# Tuning an antibody against a DUF427 domain-containing protein

A glutamine on one strand of the target, a DUF427 domain-containing protein, sits where two light-chain loops of the starting antibody Fv meet. Acidic residues flank it, with a leucine nearby.

Target sequence: MAKAMWNGQTVAESESFETVEGNIYFPEESVKREFLRPSSTSSSCPWKGQARYFTLLVDGQENPDAAWYYPDPKPAARSVKHHIAFWRGVEVSK

Starting binder: VH: QVQLPESGPRLVKPSETLSLTCSVSGESFKKSDVLWTWIRQHPGKGLEWIGNIAGSGRTIYSPSLKTRLTISIDTSKNQFYLRLNSATAADTAVYYCARRVIYVDDDTGTTQYRDVWGQGTTVTVSS VL: DIVMTQSPLSLPVTPGEPASISCRSSQSLSRSGVYSYLDWYLQKPGQSPQLLIYLASNRASGVPDRFSGSGSGTYFTLKISRVEAEDVGVYYCMQSLNGPRTFGQGTKVEIK

This is the structural model for those sequences.
């Protein structure tokens, strides 16, 4: 069971997940959408492709760009398509 | 226009409960986007944070007031409340309610805080 | 409790000149080393407080661009590039990292 917590709330929880470069990628359907807000931030990974980001907003506290995903991953990273990962103080456990 | 009038008795006897209501007008927002806060200001002093309640109902209280303090919300009445038990003269202050809405622009993804403060109400704790 | 210490506590200013207020926290206000949960407020005489700056450096809606915030970790600064008469009042920093929030003691800005 993988679990992501921030600001005292579970933001994602799933028995199914991918692990890439030590990061847990949660199925997008296992992430609580009420906590996600858009972000214009993007970044590029040479072998995964372009990452997009979400801001987490939990109980009136925001964590900008605390979630990322690859909407169109390159072939070597196709396993993370439709998955979301967390960083920047989000507590992720298995 | 969003309005946050504070109301309640302006004079409270020692040992009794200080009770205030903040009435909300205007738009409703997603529970995760809103934070309700009580702040007070003693005569001639600075601001003191009392506590807050999130849209989820989760509360955080000032440690110095925690044992006497209850903050609650009634969504059907669009009101949120402050109850401070066992009042003493040290609780005499101007009490403010404030609402923070965290707005994330759909197009740019930029975060904005939109704060609204009540006008404040003076509560005196005296015999 | 996170203790917030402001300096100076009283700041006489001349209109048209710059002003600077500092705020120090007893522990880091960052949750991942990137974002600092530090807000600045102004309470003008006879008014309720109003938000000026949030997340250390973002101006609230309607706040003039002469106000700017900077800093990270435990040390933060509010600057007014050109003080105007309407900027008088008491300025407060407040941390909102997690748990109980705390205000600084305030900095009174007044025309000398």
């Amino acid at each position: 069971m993988a679990k992501a917590m921030w600001n005292g709330q579970t933001v994602a929880e799933s028995e199914s997940f991918e692990t890439v470069e030590g990061n847990i990628y949660f199925p997008e359907e296992s992430v609580k959408r009420e906590f996600l807000r858009p972000s214009s931030t993007s970044s590029s990974c040479p072998w995964k492709g372009q990452a997009r980001y979400f801001t987490l907003l939990v109980d009136g506290q925001e964590n900008p760009d605390a979630a990322w995903y690859y909407p169109d991953p390159k072939p070597a990273a196709r396993s993370v398509k439709h998955h979301i990962a967390f960083w920047r103080g989000v507590e992720v456990s298995k | 226009q969003v309005q946050l009038p504070e109301s309640g008795p302006r004079l409270v006897k020692p040992s009794e409960t200080l009770s205030l209501t903040c009435s909300v007008s205007g738009e409703s927002f997603k529970k995760s986007d809103v934070l309700w806060t009580w702040i007070r200001q003693h005569p001639g002093k600075g601001l003191e944070w009392i506590g807050n309640i999130a849209g989820s109902g989760r509360t955080i209280y000032s440690p110095s007031l925690k044992t006497r303090l209850t903050i609650s919300i009634d969504t059907s009445k669009n009101q949120f409340y402050l109850r401070l038990n066992s009042a003493t003269a040290a609780d005499t202050a101007v009490y403010y309610c404030a609402r923070r809405v965290i707005y994330v622009d759909d197009d740019t993804g930029t975060t904005q805080y939109r704060d609204v403060w009540g006008q404040g109400t003076t509560v005196t704790v005296s015999s | 409790d996170i203790v917030m210490t402001q300096s100076p506590l009283s700041l006489p200013v001349t209109p048209g000149e710059p002003a600077s207020i500092s705020c120090r926290s007893s522990q880091s206000l960052s949750r991942s080393g990137v974002y600092s949960y530090l807000d600045w407020y102004l309470q003008k005489p006879g008014q309720s407080p109003q938000l000026l700056i949030y997340l250390a450096s973002n101006r609230a809606s309607g706040v003039p661009d002469r106000f700017s915030g900077s800093g990270s970790g435990t040390y933060f600064t509010l600057k007014i590039s050109r003080v105007e008469a309407e900027d008088v009042g008491v300025y407060y920093c407040m941390q909102s990292l997690n748990g109980p929030r705390t205000f600084g003691q305030g900095t009174k800005v007044e025309i000398k």

All structures and outcomes here are computed, not measured. Binder residues carry H: (heavy chain) or L: (light chain), target residues have no prefix, and numbering is sequential along each chain.

## Round 1: L:V34→Q, L:L55→Y, L:S96→A

L:V34 rests against R88, L:L55 lies against E62, and the L:S96 backbone hydrogen-bonds to Q61. Introducing these changes leaves predicted affinity about level, so the starting binder remains the working design.

The glutamine and tyrosine add hydrogen bonds to R88 and E62, and alanine keeps the backbone bond. Losses elsewhere, including H:Y113's hold on E62, may cancel the gains.

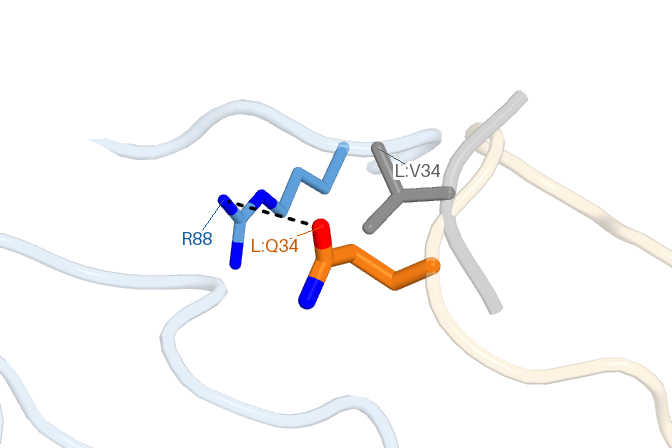
L:V34→Q beside R88, with the old side chain gray, the new one orange and the target blue. Here and below, any dashes link polar atoms that lie close in one sampled model; some don't hold up in repeat predictions, and the text doesn't count them.

## Round 2: H:L35→Y, H:R58→S, H:I102→S

H:L35 grazes D59 and G60, H:R58 bonds to D59 and the N7 backbone, and H:I102 covers L57 and G60. The binder bearing these changes is predicted to fall far short of the working design.

No reliable pose emerges. Removing a salt bridge and a nonpolar contact could both hurt, but their effects cannot be separated here.

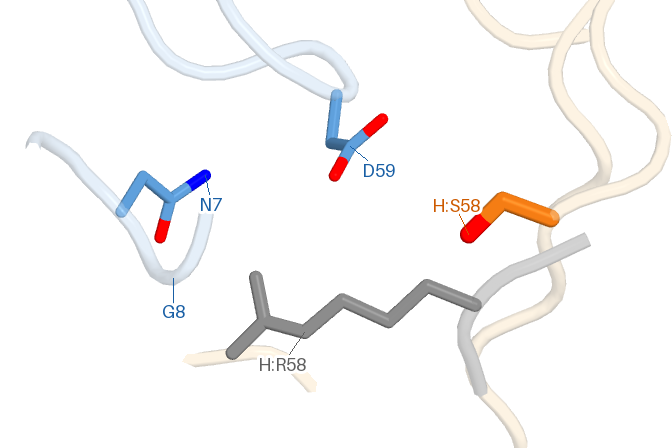
H:R58→S with N7, G8 and D59.

## Round 3: H:G109→L

H:G109, in CDR-H3, only brushes the loop of P38, S39 and S40. With leucine included, the binder is expected to outbind the working design by a wide margin, and the change is kept.

Leucine settles against S40, plausibly supplying surface that glycine lacks. Elsewhere, L:Y37 shifts from Q61 toward E62, and H:R58 loses its salt bridge, so the effect may not be purely local.

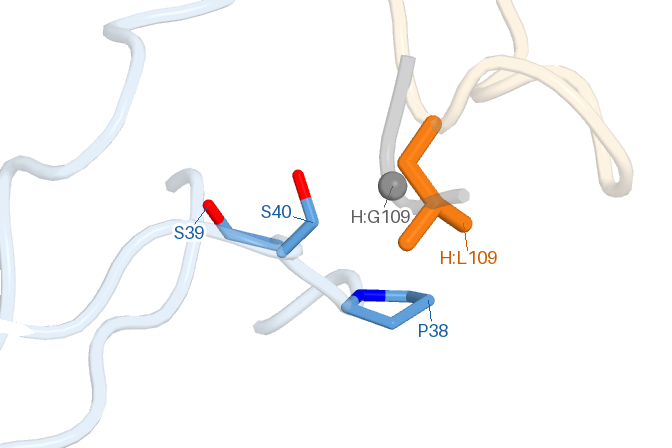
H:G109→L with P38, S39 and S40.

## Round 4: H:Y103→Q, L:V34→G

H:Y103 has no lasting target contact, while L:V34 now leans on P64. With both changes in place, predicted binding rises, and both join the working design.

H:Q103 also stays off the target, and L:G34 skims R88. The H:R58 salt bridge returns, H:V104 reaches P38, and H:T111 hydrogen-bonds to E62. The loops may be settling better, though neither change can take sole credit.

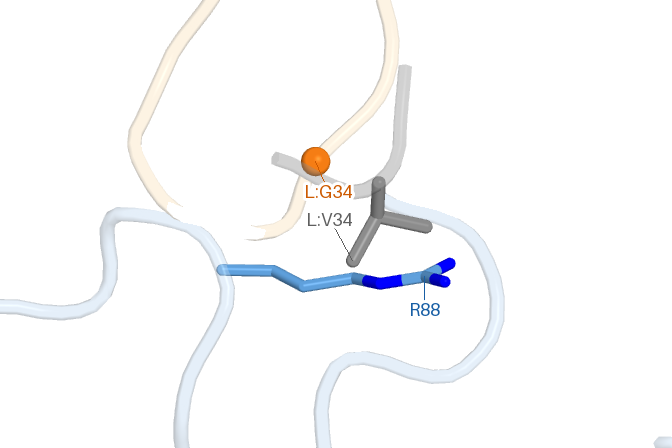
L:V34→G near R88, with the old binder laid onto the new pose.

## Round 5: H:A54→H, H:S56→Y, H:R58→I

These CDR-H2 residues surround D59: H:A54 touches it, H:S56 hydrogen-bonds to it, and H:R58 pairs with its charge. Introducing the changes sharply lowers predicted affinity.

The complex has no dependable pose. Bulkier groups probably crowd the aspartate while depriving it of well-placed polar partners.

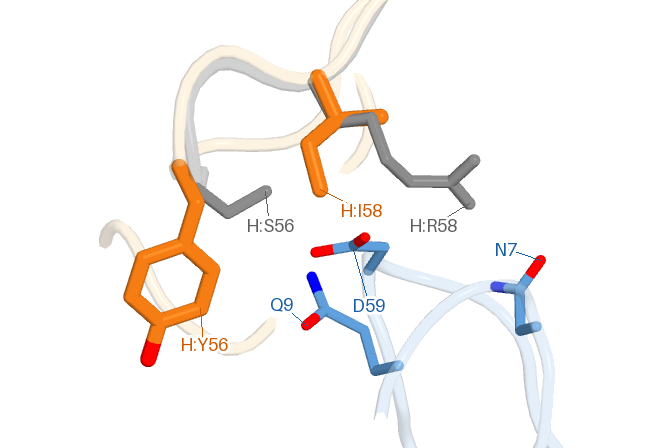
H:S56→Y and H:R58→I with N7, Q9 and D59, the variant laid onto the earlier pose.

## Round 6: H:L109→G

H:L109 now lies across P38, S39 and S40. The binder bearing glycine again is predicted to do far worse than the working design, so leucine stays.

Glycine makes only glancing contact with P38 and S39, and the bonds from H:T111 to E62 and L:G33 to R88 disappear. In this background, leucine seems to steady the wider interface.

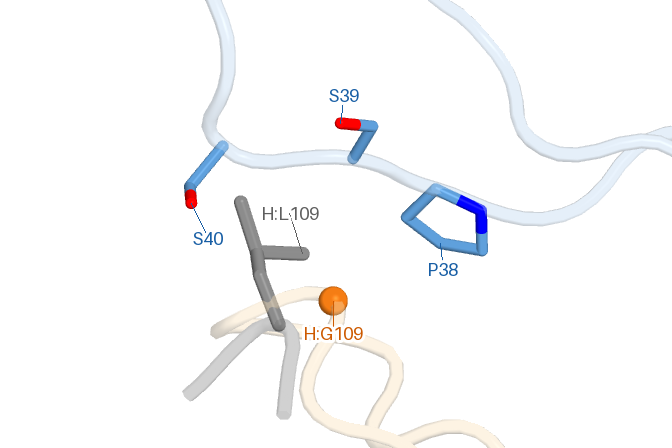
H:L109→G with P38, S39 and S40.

## Round 7: H:D33→E, H:R58→K

H:D33 forms a salt bridge with R37 and touches L57, while H:R58 forms one with D59 and bonds to the N7 backbone. With this pair included, the binder is expected to underperform the working design.

Glutamate keeps R37 but leaves L57, and lysine bonds to N7 but loses the D59 bridge. Both charges are preserved, which suggests that reach and shape also matter.

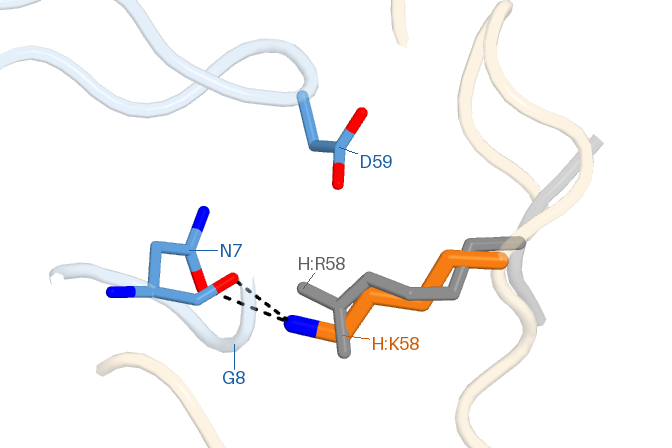
H:R58→K with N7, G8 and D59.

## Round 8: H:D33→S, H:A54→V

H:D33 meets R37 and L57, and H:A54 sits against D59. With these changes in place, computed binding falls steeply.

The resulting pose is uncertain. Serine cannot replace the salt bridge, and branched valine may crowd D59, so either could be responsible.

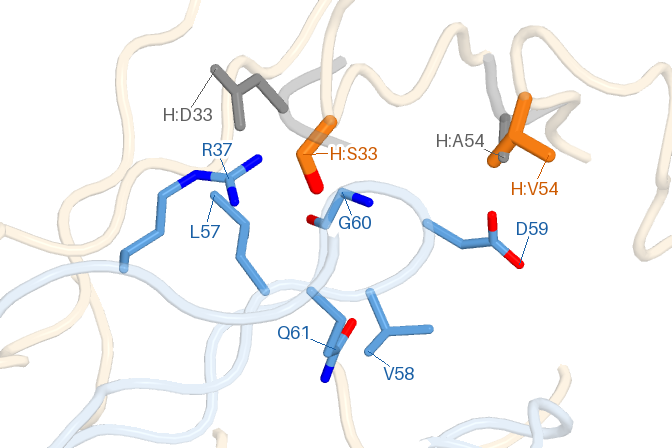
H:D33→S and H:A54→V with R37 and L57 through Q61, the variant laid onto the earlier pose.

## Round 9: H:I102→S

H:I102 makes a hydrophobic contact with L57. Introducing serine alone greatly lowers predicted affinity.

Serine scarcely reaches L57 or R37, and the hydrogen bonds from H:S32 to G60 and H:T111 to E62 vanish. Isoleucine's nonpolar bulk likely both covers L57 and helps seat the surrounding loops.

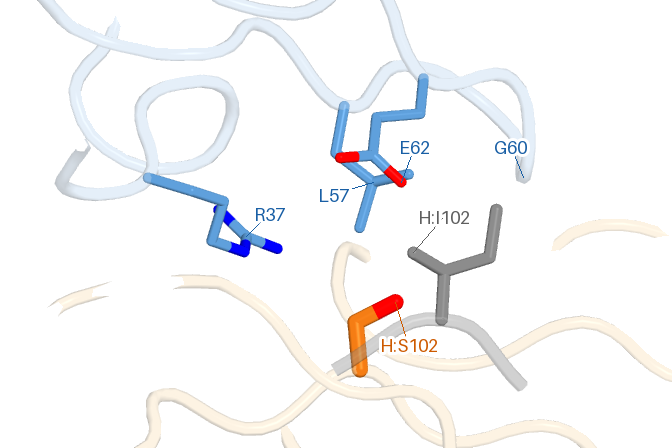
H:I102→S with R37, L57, G60 and E62.

## Round 10: H:D106→G

H:D106 has only marginal contact with P38. The binder bearing glycine here is predicted to trail the working design badly.

No convincing pose is found, and so faint a contact does not explain the loss. Glycine may make CDR-H3 too flexible.

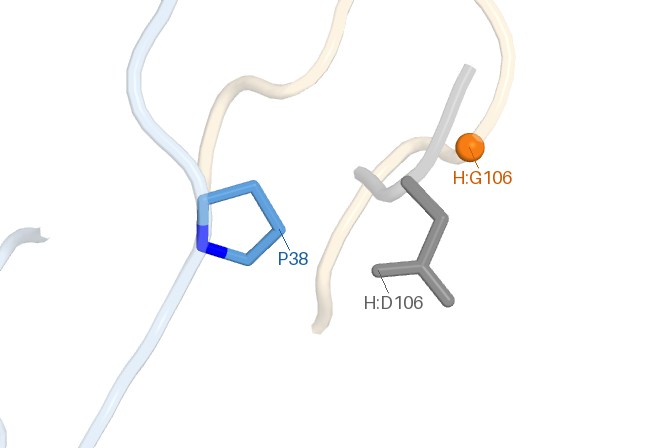
H:D106→G near P38.

## Round 11: H:T111→N, L:S96→T

H:T111 hydrogen-bonds to E62, and the L:S96 backbone to Q61. As long as both changes are included, the binder is expected to lag far behind the working design.

Its placement is unresolved. Asparagine may misalign the E62 bond, or threonine's extra methyl may crowd the area around Q61.

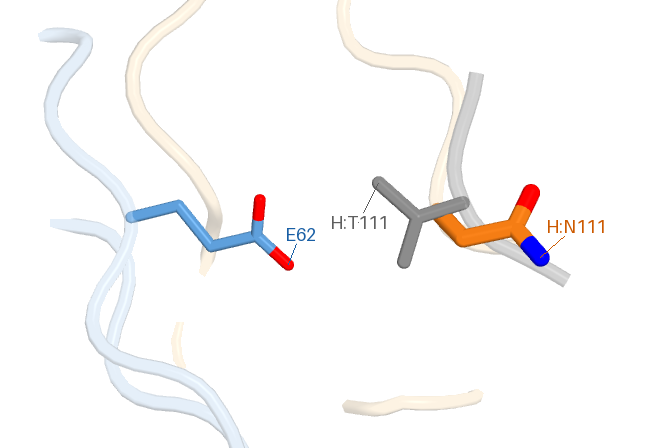
H:T111→N near E62, the variant laid onto the earlier pose.

## Round 12: L:R101→Q

L:R101, in CDR-L3, hydrogen-bonds to Q61. With glutamine in place, modelled binding drops sharply.

New contacts cannot be assigned with confidence. Glutamine can also donate hydrogen bonds, so arginine's length or charge is probably what counts.

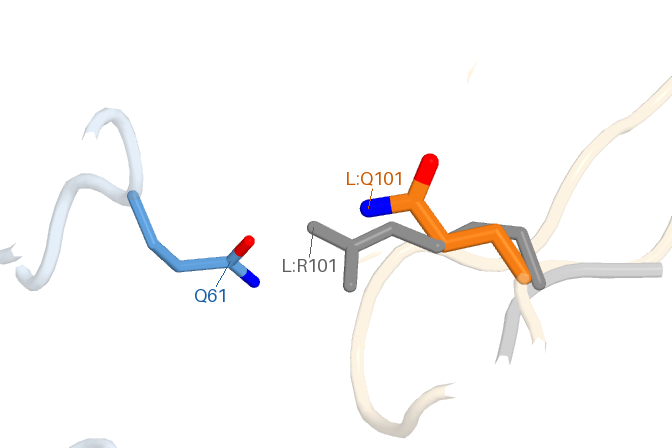
L:R101→Q near Q61, the variant laid onto the earlier pose.

## Round 13: H:S56→R, H:I102→Q

H:S56 bonds to D59, and H:I102 rests on L57. Introducing these changes cuts predicted affinity severely.

There is no trustworthy pose to inspect. Arginine complements D59's charge but may be too large, while polar glutamine is likely a poor partner for L57.

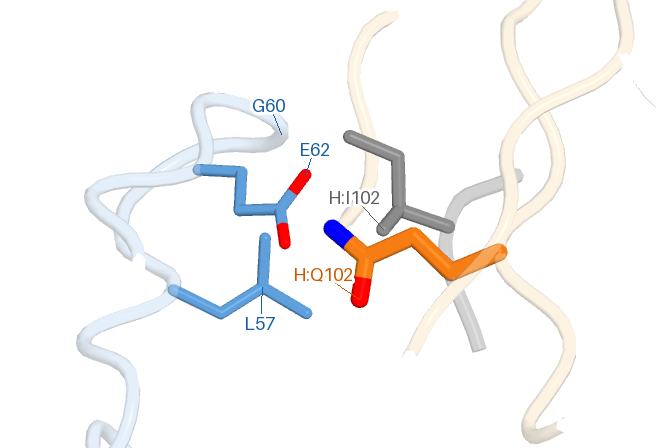
H:I102→Q with L57, G60 and E62, the variant laid onto the earlier pose.

## Round 14: H:W36→Y, H:L109→G, L:R31→I

H:W36 makes no consistent target contact, H:L109 spans P38 to S40, and L:R31 grazes G89. The binder bearing all three changes is predicted to outperform the working design, and replaces it.

H:Y36 remains off the target, and H:G109 merely brushes P38 and S39. L:I31 lies against R88, whose long side chain offers nonpolar surface, and L:N98 gains a hydrogen bond to Q61. Since glycine alone is costly in round 6, one or both companion changes apparently compensate.

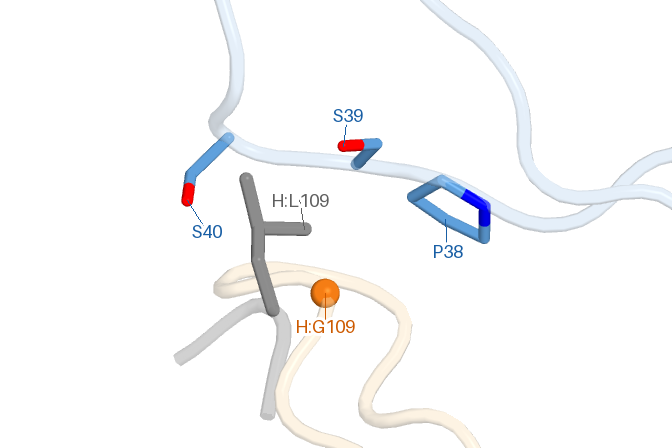
H:L109→G with P38, S39 and S40.

## Round 15: H:G109→N, L:Y37→W

H:G109 skims P38 and S39, while L:Y37 presses against Q61 and bonds to the E62 backbone. With these changes included, the binder is expected to bind far more weakly than the working design, and both are discarded.

No clear pose results. Tryptophan is larger than tyrosine and lacks its hydroxyl, a plausible cause, although asparagine may contribute.

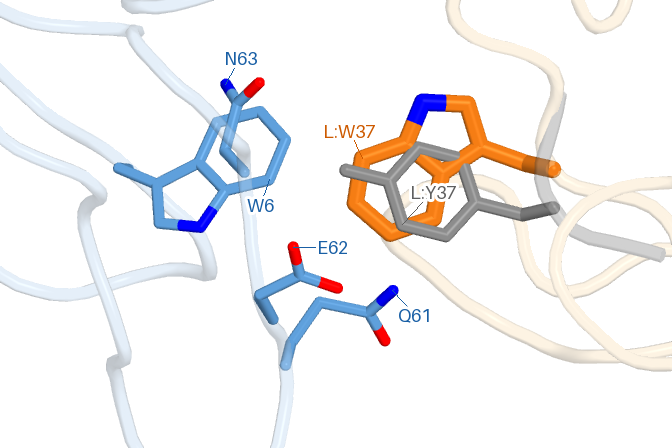
L:Y37→W with W6, Q61, E62 and N63.

## What this target wants

The best design comes from round 14: VH: QVQLPESGPRLVKPSETLSLTCSVSGESFKKSDVLYTWIRQHPGKGLEWIGNIAGSGRTIYSPSLKTRLTISIDTSKNQFYLRLNSATAADTAVYYCARRVIQVDDDTGTTQYRDVWGQGTTVTVSS VL: DIVMTQSPLSLPVTPGEPASISCRSSQSLSISGGYSYLDWYLQKPGQSPQLLIYLASNRASGVPDRFSGSGSGTYFTLKISRVEAEDVGVYYCMQSLNGPRTFGQGTKVEIK

It carries H:W36→Y, H:Y103→Q, L:R31→I and L:V34→G. Its interface is confidently modelled, and its predicted binding is far better than the starting binder's.

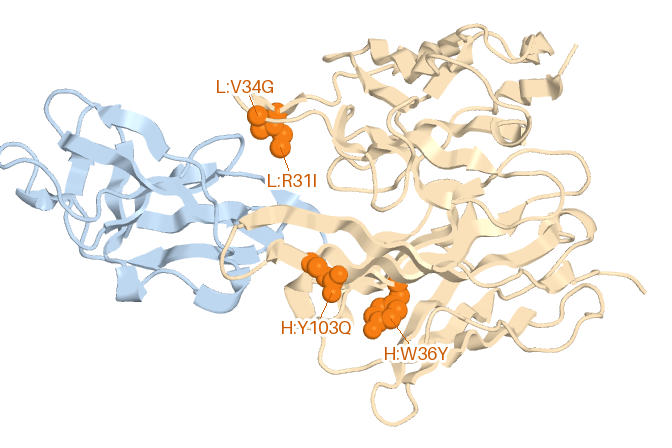
The final complex, with the target pale blue, the binder pale orange and side chains that differ from the start as orange spheres.

The predictions favor preserving the grip on L57 through E62. Single changes most clearly support nonpolar H:I102 against L57 and long, basic L:R101 at Q61, along with H:D106, perhaps for loop shape. Grouped changes suggest keeping H:D33 opposite R37, small H:A54 and H:S56 with basic H:R58 around D59, and hydroxyl-bearing H:T111 and L:Y37 near E62.

The edges allow more variety. Nonpolar L:I31 and tiny L:G34 near R88 both belong to favored combinations, while the value of H:L109 appears to depend on the rest of the binder. The predictions disfavor polar replacements for H:I102, added bulk around D59 or Q61, and swaps that keep a charge but lose its salt bridge.